Interviewer: How does an antibody grip a small, largely helical surface where exposed hydrophobic side chains lie beside charged ones? The target is a cullin neddylation domain-containing protein from Peronosporaceae, possibly just one domain of it.

Target: MLTNCSPKVVKVATREVEEDRKMALQASIVRVLKTRRDILEPQLMIEVAEMLVSQFVPTATAIKQNVEILIQKEYLRRHESDPTRFLYAA

Starting Fv: VH: EVQLQQSGPELVKPGASVKMSCKASGYRFTVHAMHWVKQKPGQGLEWIGYISQRFDIIKYNEKFKGKATLTSDKSSSTAYMELSSLTSEDSAVYYCARSWYPDYWGQGTLVTVSA VL: DIVMTQSPATLSVTPGDRVSLSCRASQSVNDNVHWYRQKSHESPRLLIKYATTLHSGIPSRFSGSGSGSDFTLSINSVEPEDVGVYYCQNTYNNILTFGSGTKLEIK

Co-folded model of the target and the binder:
């Protein structure tokens, strides 16, 4: 385990893992929203984590951050009277 | 491979409390929500609530607020439900079940409330 | 609260019959309906998820249809092992409700 990878190579591999996880997380959020069409945040978080459990277990923060990204991309929107309720928009 | 092993039958008096267990194996206990379902003899299924340890969320059916208390222990991979102030209406089989549309169910815990 | 109304309450059939079991939601639940069979003295078993998707390991004689508020479970050729009570389940928006059940009997 003392075989060297340069710090640059290790950093690139770490970024690729994080990008893969972000993509998987966004895909899972969209898949849940396509199926449910209308979902509350607690249910969304639980279902996304259950869907991804064999790959990695996302944090609540990571889910919420990627929900915001997907709202900006217009894949989903917030319910107009309940900000913790999401609707499929695409 | 996935198993939900529930505690044995309980015979209890009105007004008492009972706490039952559901021991999980074969999957990552903290990530999957655990649901509880009531079935009175010869009757249908009634959802009680769920607990998600990963996100520290507990949700109850309004009918069971104040009646049921859900907890869990990740070190033993065990979910618990306590029923308080028991009456004959609480006599039922109680199931634990994994996930929203449960793909795995425990074998049930029979609770009999008898004077 | 969303009420799931199942009909008929009891259905007596002969092996080989085609049967349909109805489940009606009191409001639209999109396709958030799932079907279970419970045999005597057993836990419920998931048959159909999201109205139409056959769960892994369930025989192809079972199928589901419907969306919105009207849902149907069909068995195209009933077998003796299909005896039991069938429940539909709503999972719309963090609220779970079961129908009252349809008992399937063999004549």
């Amino acid at each position: 385990m003392l075989t060297n990878c340069s710090p640059k190579v290790v950093k690139v591999a770490t970024r690729e893992v994080e990008e893969d996880r972000k993509m998987a997380l966004q895909a899972s959020i969209v898949r849940v929203l396509k199926t449910r069409r209308d979902i509350l945040e607690p249910q969304l978080m639980i279902e996304v984590a259950e869907m991804l459990v064999s790959q990695f277990v996302p944090t609540a923060t990571a889910i919420k951050q990627n929900v915001e990204i997907l709202i900006q991309k217009e894949y989903l929107r917030r319910h107009e009277s309940d900000p913790t309720r999401f609707l499929y928009a695409a | 491979e996935v198993q939900l092993q529930q505690s044995g039958p309980e015979l209890v008096k009105p007004g008492a409390s009972v706490k039952m267990s559901c021991k999980a194996s074969g999957y990552r206990f903290t990530v999957h929500a655990m649901h509880w379902v009531k079935q009175k003899p010869g009757q249908g299924l009634e959802w009680i609530g769920y607990i998600s340890q990963r996100f520290d969320i507990i949700k109850y059916n309004e009918k069971f607020k104040g009646k049921a208390t859900l907890t869990s222990d990740k070190s033993s991979s065990t979910a618990y439900m306590e029923l308080s102030s028991l009456t004959s209406e609480d006599s039922a089989v109680y199931y634990c079940a994994r996930s929203w549309y449960p793909d795995y169910w425990g074998q049930g815990t029979l609770v009999t409330v008898s004077a | 609260d969303i009420v799931m109304t199942q009909s008929p309450a009891t259905l007596s059939v002969t092996p080989g019959d085609r049967v349909s079991l109805s489940c009606r939601a009191s409001q639209s639940v999109n396709d958030n309906v799932h079907w279970y069979r419970q045999k005597s003295h057993e836990s419920p078993r998931l048959l159909i998820k999201y109205a139409t998707t056959l769960h892994s390991g369930i025989p192809s004689r079972f199928s589901g249809s419907g969306s919105g508020s009207d849902f149907t479970l069909s068995i195209n050729s009933v077998e003796p092992e299909d005896v039991g009570v069938y429940y539909c389940q709503n999972t719309y928006n963090n609220i779970l409700t079961f129908g009252s059940g349809t008992k399937l009997e063999i004549k």

Designer: It has to cover the nonpolar patch while offering partners to the polar groups it buries. All structures here are models, so every effect on binding is a prediction, not a measurement. Numbering is sequential along each chain; H: and L: mark the antibody's heavy and light chains, and unprefixed residues belong to the target.

Interviewer: What does H:R54H do?

Designer: Predicted affinity rises sharply. In CDR-H2, H:Arg54 lies against Val57 and hydrogen-bonds to the backbone of Val57 and Pro58. Histidine keeps the packing and the Pro58 bond. A compact, mostly neutral ring may cost less to hold against this loop than a flexible cation, though the contacts alone don't explain the gain. This becomes the working design.

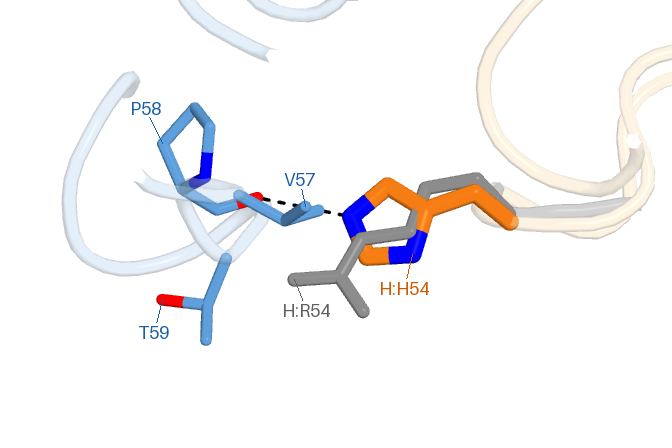
H:R54H beside Val57, Pro58 and Thr59, with the old side chain gray, the new one orange and target residues blue. In every panel, a dashed line is a polar contact in that particular model; the discussion ignores those that don't recur across predictions.

Interviewer: And H:H32F + H:W100Y?

Designer: The calculation strongly disfavors it. H:His32 in CDR-H1 rests on Glu50, while H:Trp100 in CDR-H3 covers Gln43, Ile46 and Glu47. The variant has no reliable pose. Phenylalanine removes a polar ring beside a carboxylate and tyrosine shrinks the aromatic surface, but this pair cannot separate those effects.

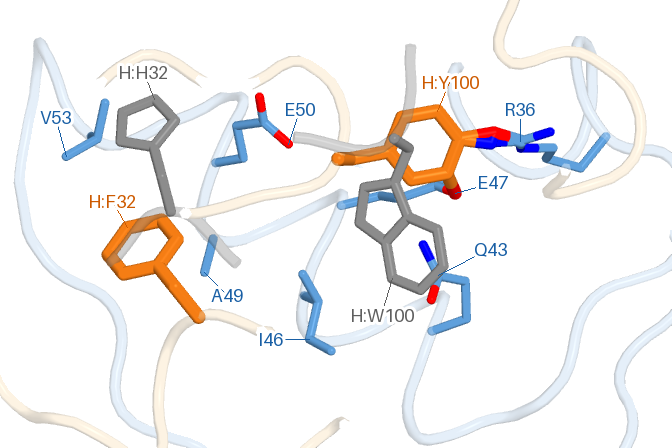
H:H32F + H:W100Y with Arg36, Gln43, Ile46, Glu47 and Glu50.

Interviewer: What about H:H32F + H:W100S?

Designer: By the model, it is far less likely to bind. Again no dependable pose emerges. Serine could hardly cover the helix as tryptophan does, yet both variants share H:Phe32, so neither isolates position 100. Both original residues stay.

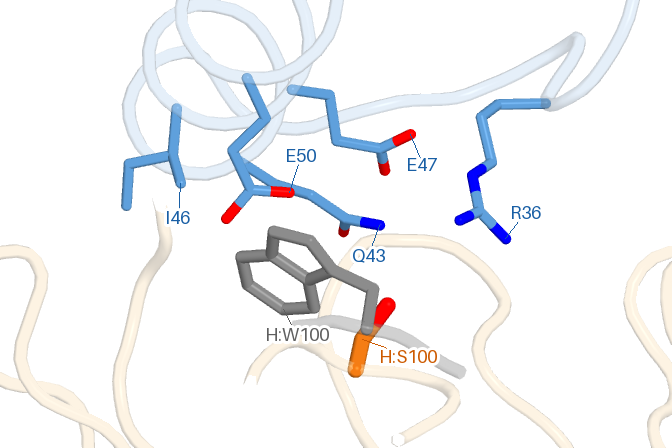
H:W100S, laid onto the working design's pose, with Gln43, Ile46, Glu47 and Glu50.

Interviewer: How does H:S99T fare?

Designer: The predicted effect is negative. H:Ser99 in CDR-H3 only grazes Glu50 in the working design, as does threonine. The contacts offer no explanation; perhaps the extra methyl crowds the loop.

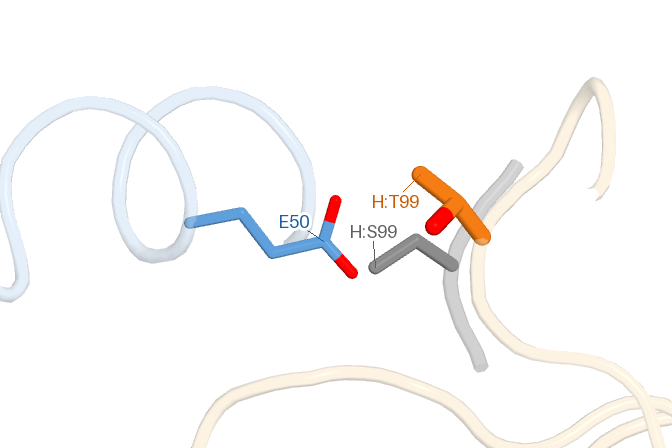
H:S99T near Glu50.

Interviewer: What happens with L:N32A + L:Y50H?

Designer: The modelled interface deteriorates badly. L:Asn32 in CDR-L1 brushes Thr35 and Arg36, whereas alanine makes no lasting contact. In CDR-L2, histidine still meets Thr35 as L:Tyr50 does. Losing the amide or shortening the aromatic side chain could each matter, and neither replacement is kept.

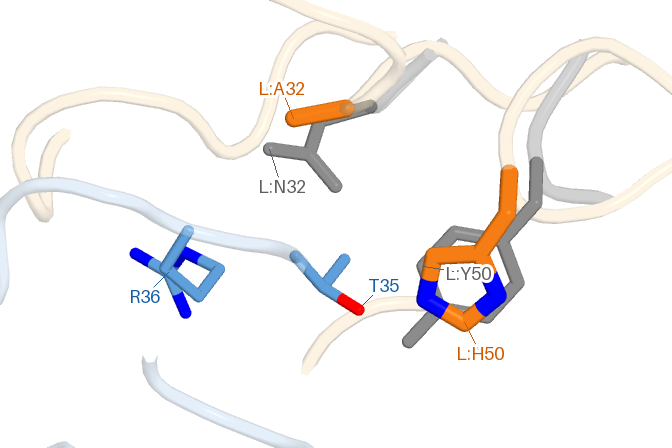
L:N32A + L:Y50H beside Thr35 and Arg36.

Interviewer: And H:F55Y + L:N32T?

Designer: Predicted affinity falls steeply. H:Phe55 in CDR-H2 nestles among Met45, Ile46, Ala49, Ala60 and Ile63. The variant adopts a different pose, with tyrosine on Val53 and Val57 and L:Thr32 lacking a stable contact. That hydrophobic pocket plausibly has no partner for a hydroxyl, although the light-chain replacement may contribute.

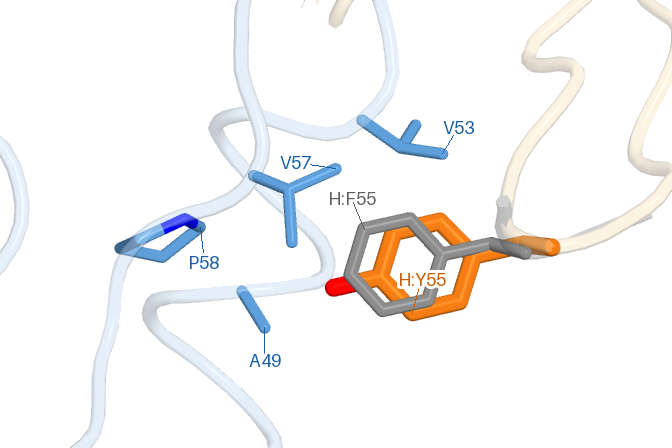
H:F55Y with Ala49, Val53, Val57 and Pro58, the working design laid onto the variant's pose.

Interviewer: What does H:F55L do alone?

Designer: It is heavily disfavored by the calculation. The pocket contacts of H:Phe55 give way to an uncertain pose. Since leucine is also nonpolar, hydrophobicity alone seems insufficient: the pocket probably needs the reach and flat shape of a phenyl ring.

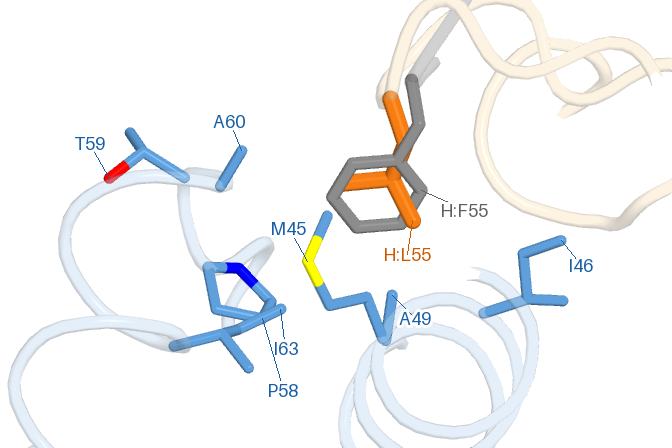
H:F55L among Met45, Ile46, Ala49, Ala60 and Ile63.

Interviewer: What about H:S52L?

Designer: Predicted affinity is essentially unchanged. H:Ser52 in CDR-H2 touches Ile46, and leucine reaches Pro42 too. H:Trp100 gains a hydrogen bond to Gln43, but H:Ala33 loses its backbone bond to Glu50 and H:Tyr50 leaves Ile46. Gains and losses appear to cancel, and serine stays.

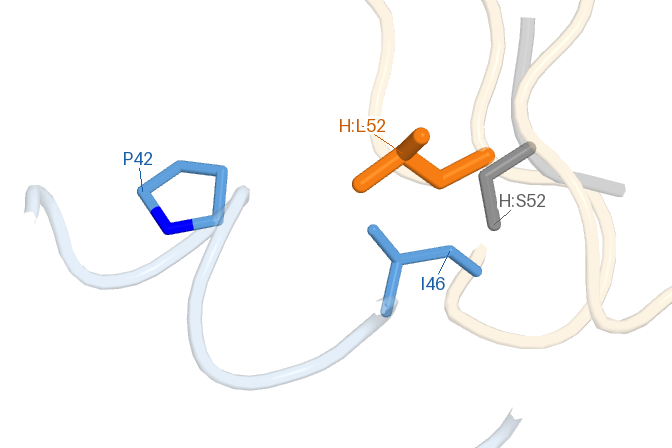
H:S52L beside Pro42 and Ile46.

Interviewer: How does H:F55W + L:Y92R come out?

Designer: This variant is much less likely to bind, by the model, and its placement is unresolved. Tryptophan may overfill the pocket that holds H:Phe55. Meanwhile, L:Tyr92 in CDR-L3 lies on Asp38 and hydrogen-bonds to Asp38 and Arg85; arginine there could attract the former but repel the latter. Either replacement might be responsible.

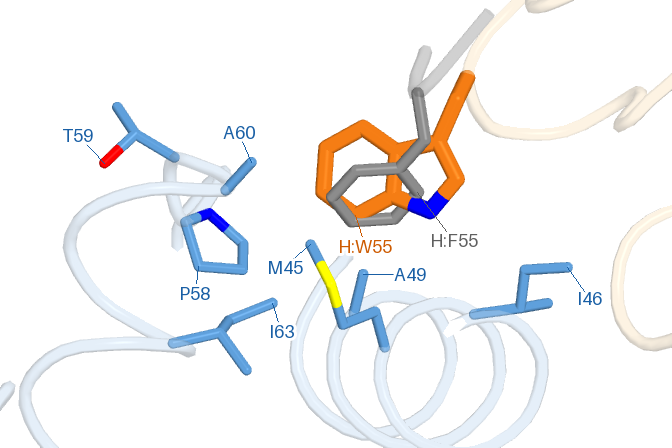
H:F55W with Met45, Ile46, Ala49, Ala60 and Ile63.

Interviewer: And L:D31N?

Designer: The predicted effect is neutral. Both aspartate and asparagine at this CDR-L1 position merely skim Thr35, suggesting that the charge matters little in this design. L:Asp31 remains.

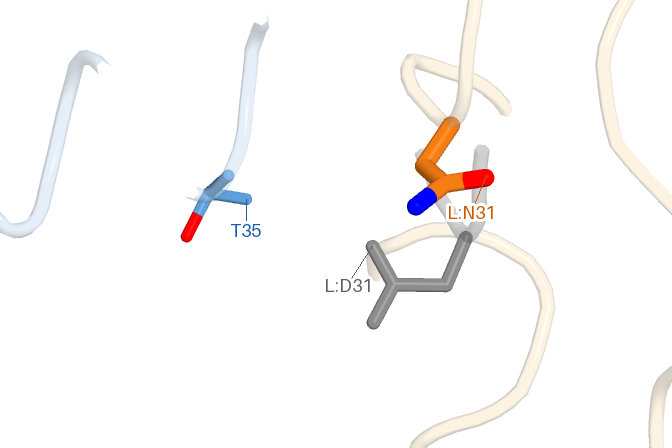
L:D31N near Thr35.

Interviewer: What does H:S99A do?

Designer: Predicted affinity falls a long way. H:Ser99 scarcely meets Glu50, yet alanine leaves the model without a trustworthy pose. Together with the threonine result, this suggests that both the hydroxyl and the small size matter, perhaps for shaping CDR-H3.

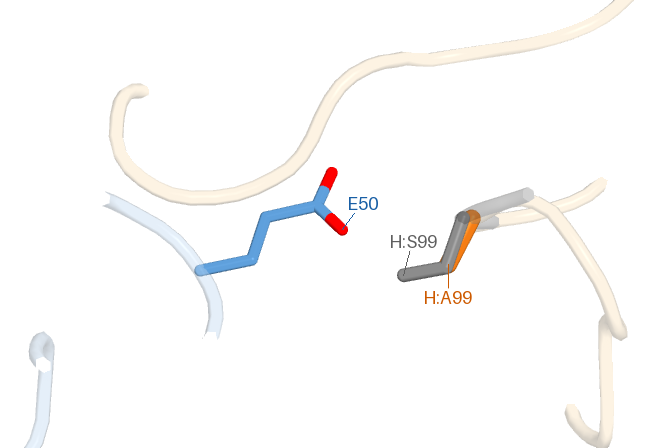
H:S99A near Glu50, laid onto the working design's pose.

Interviewer: What about H:I57L + L:N94D?

Designer: The modelled interface improves. In CDR-H2, leucine sits on Pro42 just as H:Ile57 does. In CDR-L3, aspartate keeps L:Asn94's packing on Leu40 but loses its backbone hydrogen bond to Gln43. Elsewhere L:Tyr50 leaves Thr35, while H:Trp100 gains a backbone bond to Glu50 and L:Asn30 engages Arg36 through packing and a bond to its backbone. The benefit may come from this resettling, and neither replacement can claim it alone. Both enter the working design.

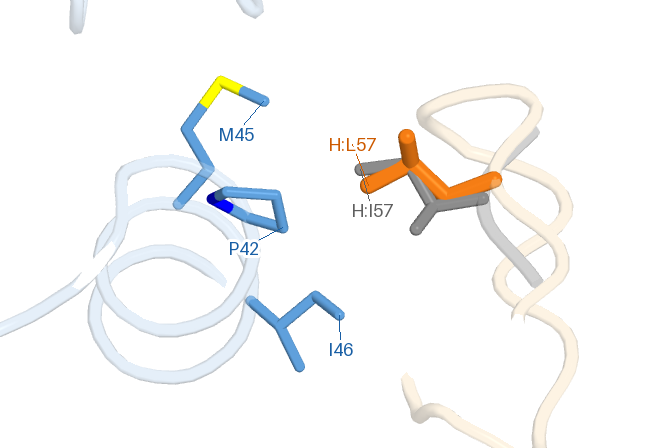
H:I57L beside Pro42, Met45 and Ile46.

Interviewer: How does H:H54W + H:F55M fare?

Designer: The calculation disfavors it. The pose shifts: tryptophan abandons H:His54's contacts with Val57 and Pro58 and occupies the pocket, against Met45, Ala49, Thr59, Ala60 and Ile63. Methionine lies on Pro42, Met45 and Ile46. H:Trp100 gains contacts, but the H:Ala33 bond to Glu50 disappears. Filling the pocket from the neighboring position apparently pulls other contacts out of register.

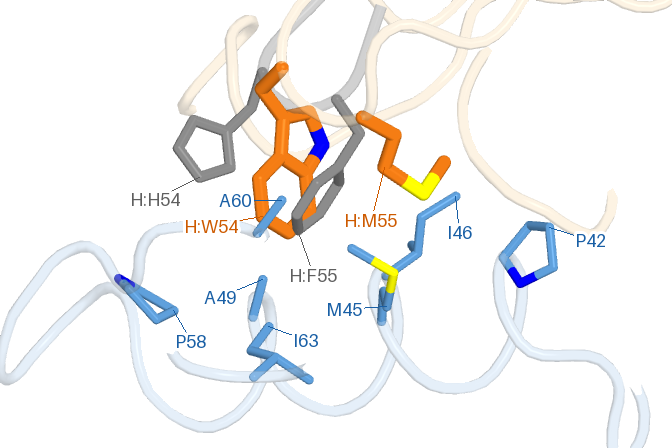
H:H54W + H:F55M with Pro42, Met45, Ile46, Ala49, Pro58, Ala60 and Ile63.

Interviewer: And H:F55I + L:N30S?

Designer: Predicted affinity falls. Isoleucine retains Met45, Ile46 and Ala60 but misses Ala49 and Ile63, consistent with an underfilled pocket. In CDR-L1, L:Asn30 packs against Arg36 and Arg37 and hydrogen-bonds to Asp38 and the Arg36 backbone; the shorter serine holds none of these. The H:Ala33 bond also goes. Both replacements shed contacts, so the cost cannot be assigned to one, and neither is kept.

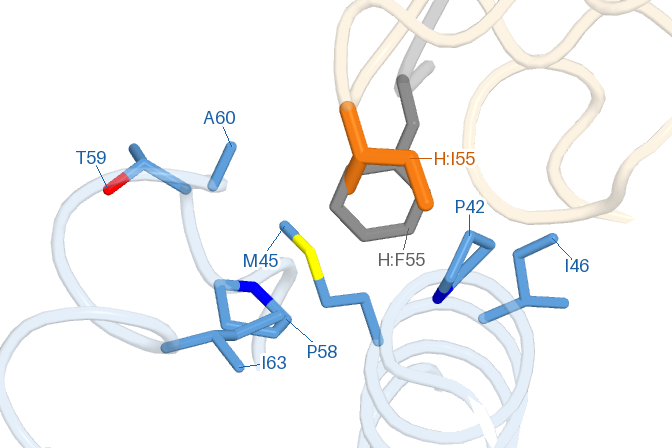
H:F55I among Met45, Ile46, Ala60 and Ile63.

Interviewer: What does H:W100Y do alone?

Designer: The modelled interface is about as good as before. Tyrosine preserves the packing on Gln43, Ile46 and Glu47 and the backbone bond to Glu50, while L:Asn93 trades Ile39 and Leu40 for a hydrogen bond to Arg85. Either ring seems adequate. That points toward H:H32F as the trouble in the earlier pair, although the working design has since changed. Tryptophan stays.

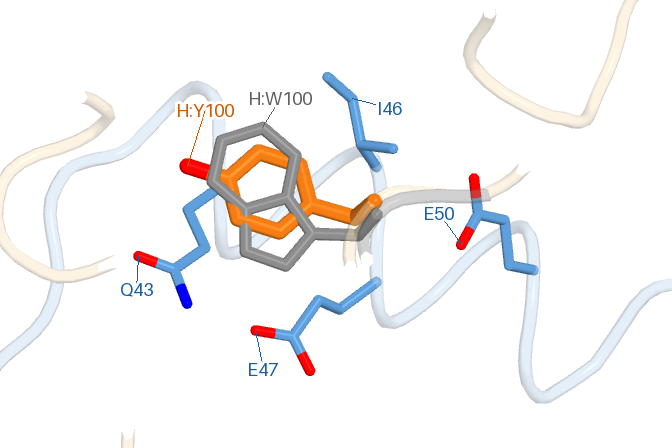
H:W100Y against Gln43, Ile46, Glu47 and Glu50.

Interviewer: Which design comes out best overall?

Designer: The one carrying H:R54H + H:I57L + L:N94D. The calculation favors it strongly over the start, and its interface is confidently modelled.

Final Fv: VH: EVQLQQSGPELVKPGASVKMSCKASGYRFTVHAMHWVKQKPGQGLEWIGYISQHFDLIKYNEKFKGKATLTSDKSSSTAYMELSSLTSEDSAVYYCARSWYPDYWGQGTLVTVSA VL: DIVMTQSPATLSVTPGDRVSLSCRASQSVNDNVHWYRQKSHESPRLLIKYATTLHSGIPSRFSGSGSGSDFTLSINSVEPEDVGVYYCQNTYNDILTFGSGTKLEIK

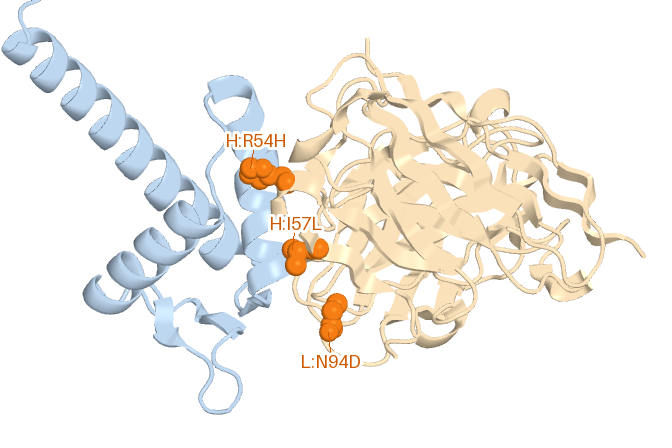
The whole final complex, with the target pale blue, the binder pale orange and side chains that differ from the start as orange spheres.

Interviewer: So what does this target want from a binder?

Designer: The predictions favor phenylalanine at H:55, filling the pocket formed by Met45, Ile46, Ala49, Ala60 and Ile63, with histidine at H:54 against Val57 and Pro58. Along the helix, they favor tryptophan or tyrosine at H:100, serine at H:99 and probably histidine at H:32, near Glu50. Leucine at H:57 and aspartate at L:94 are supported as a pair.

The light chain meets the more polar stretch. In the final model, L:Asn30 and L:Tyr92 hydrogen-bond to Asp38, L:Tyr50 to Arg36 and Glu47, and L:Asn32 to Gln43, while L:Asp31 forms a salt bridge with Arg36. Side chains able to make such bonds look worth keeping, though most were replaced only in pairs.

The predictions argue against swapping the phenyl ring at H:55, removing the hydroxyl or adding a branch at H:99, and adding bulk that gains local packing while displacing hydrogen bonds elsewhere.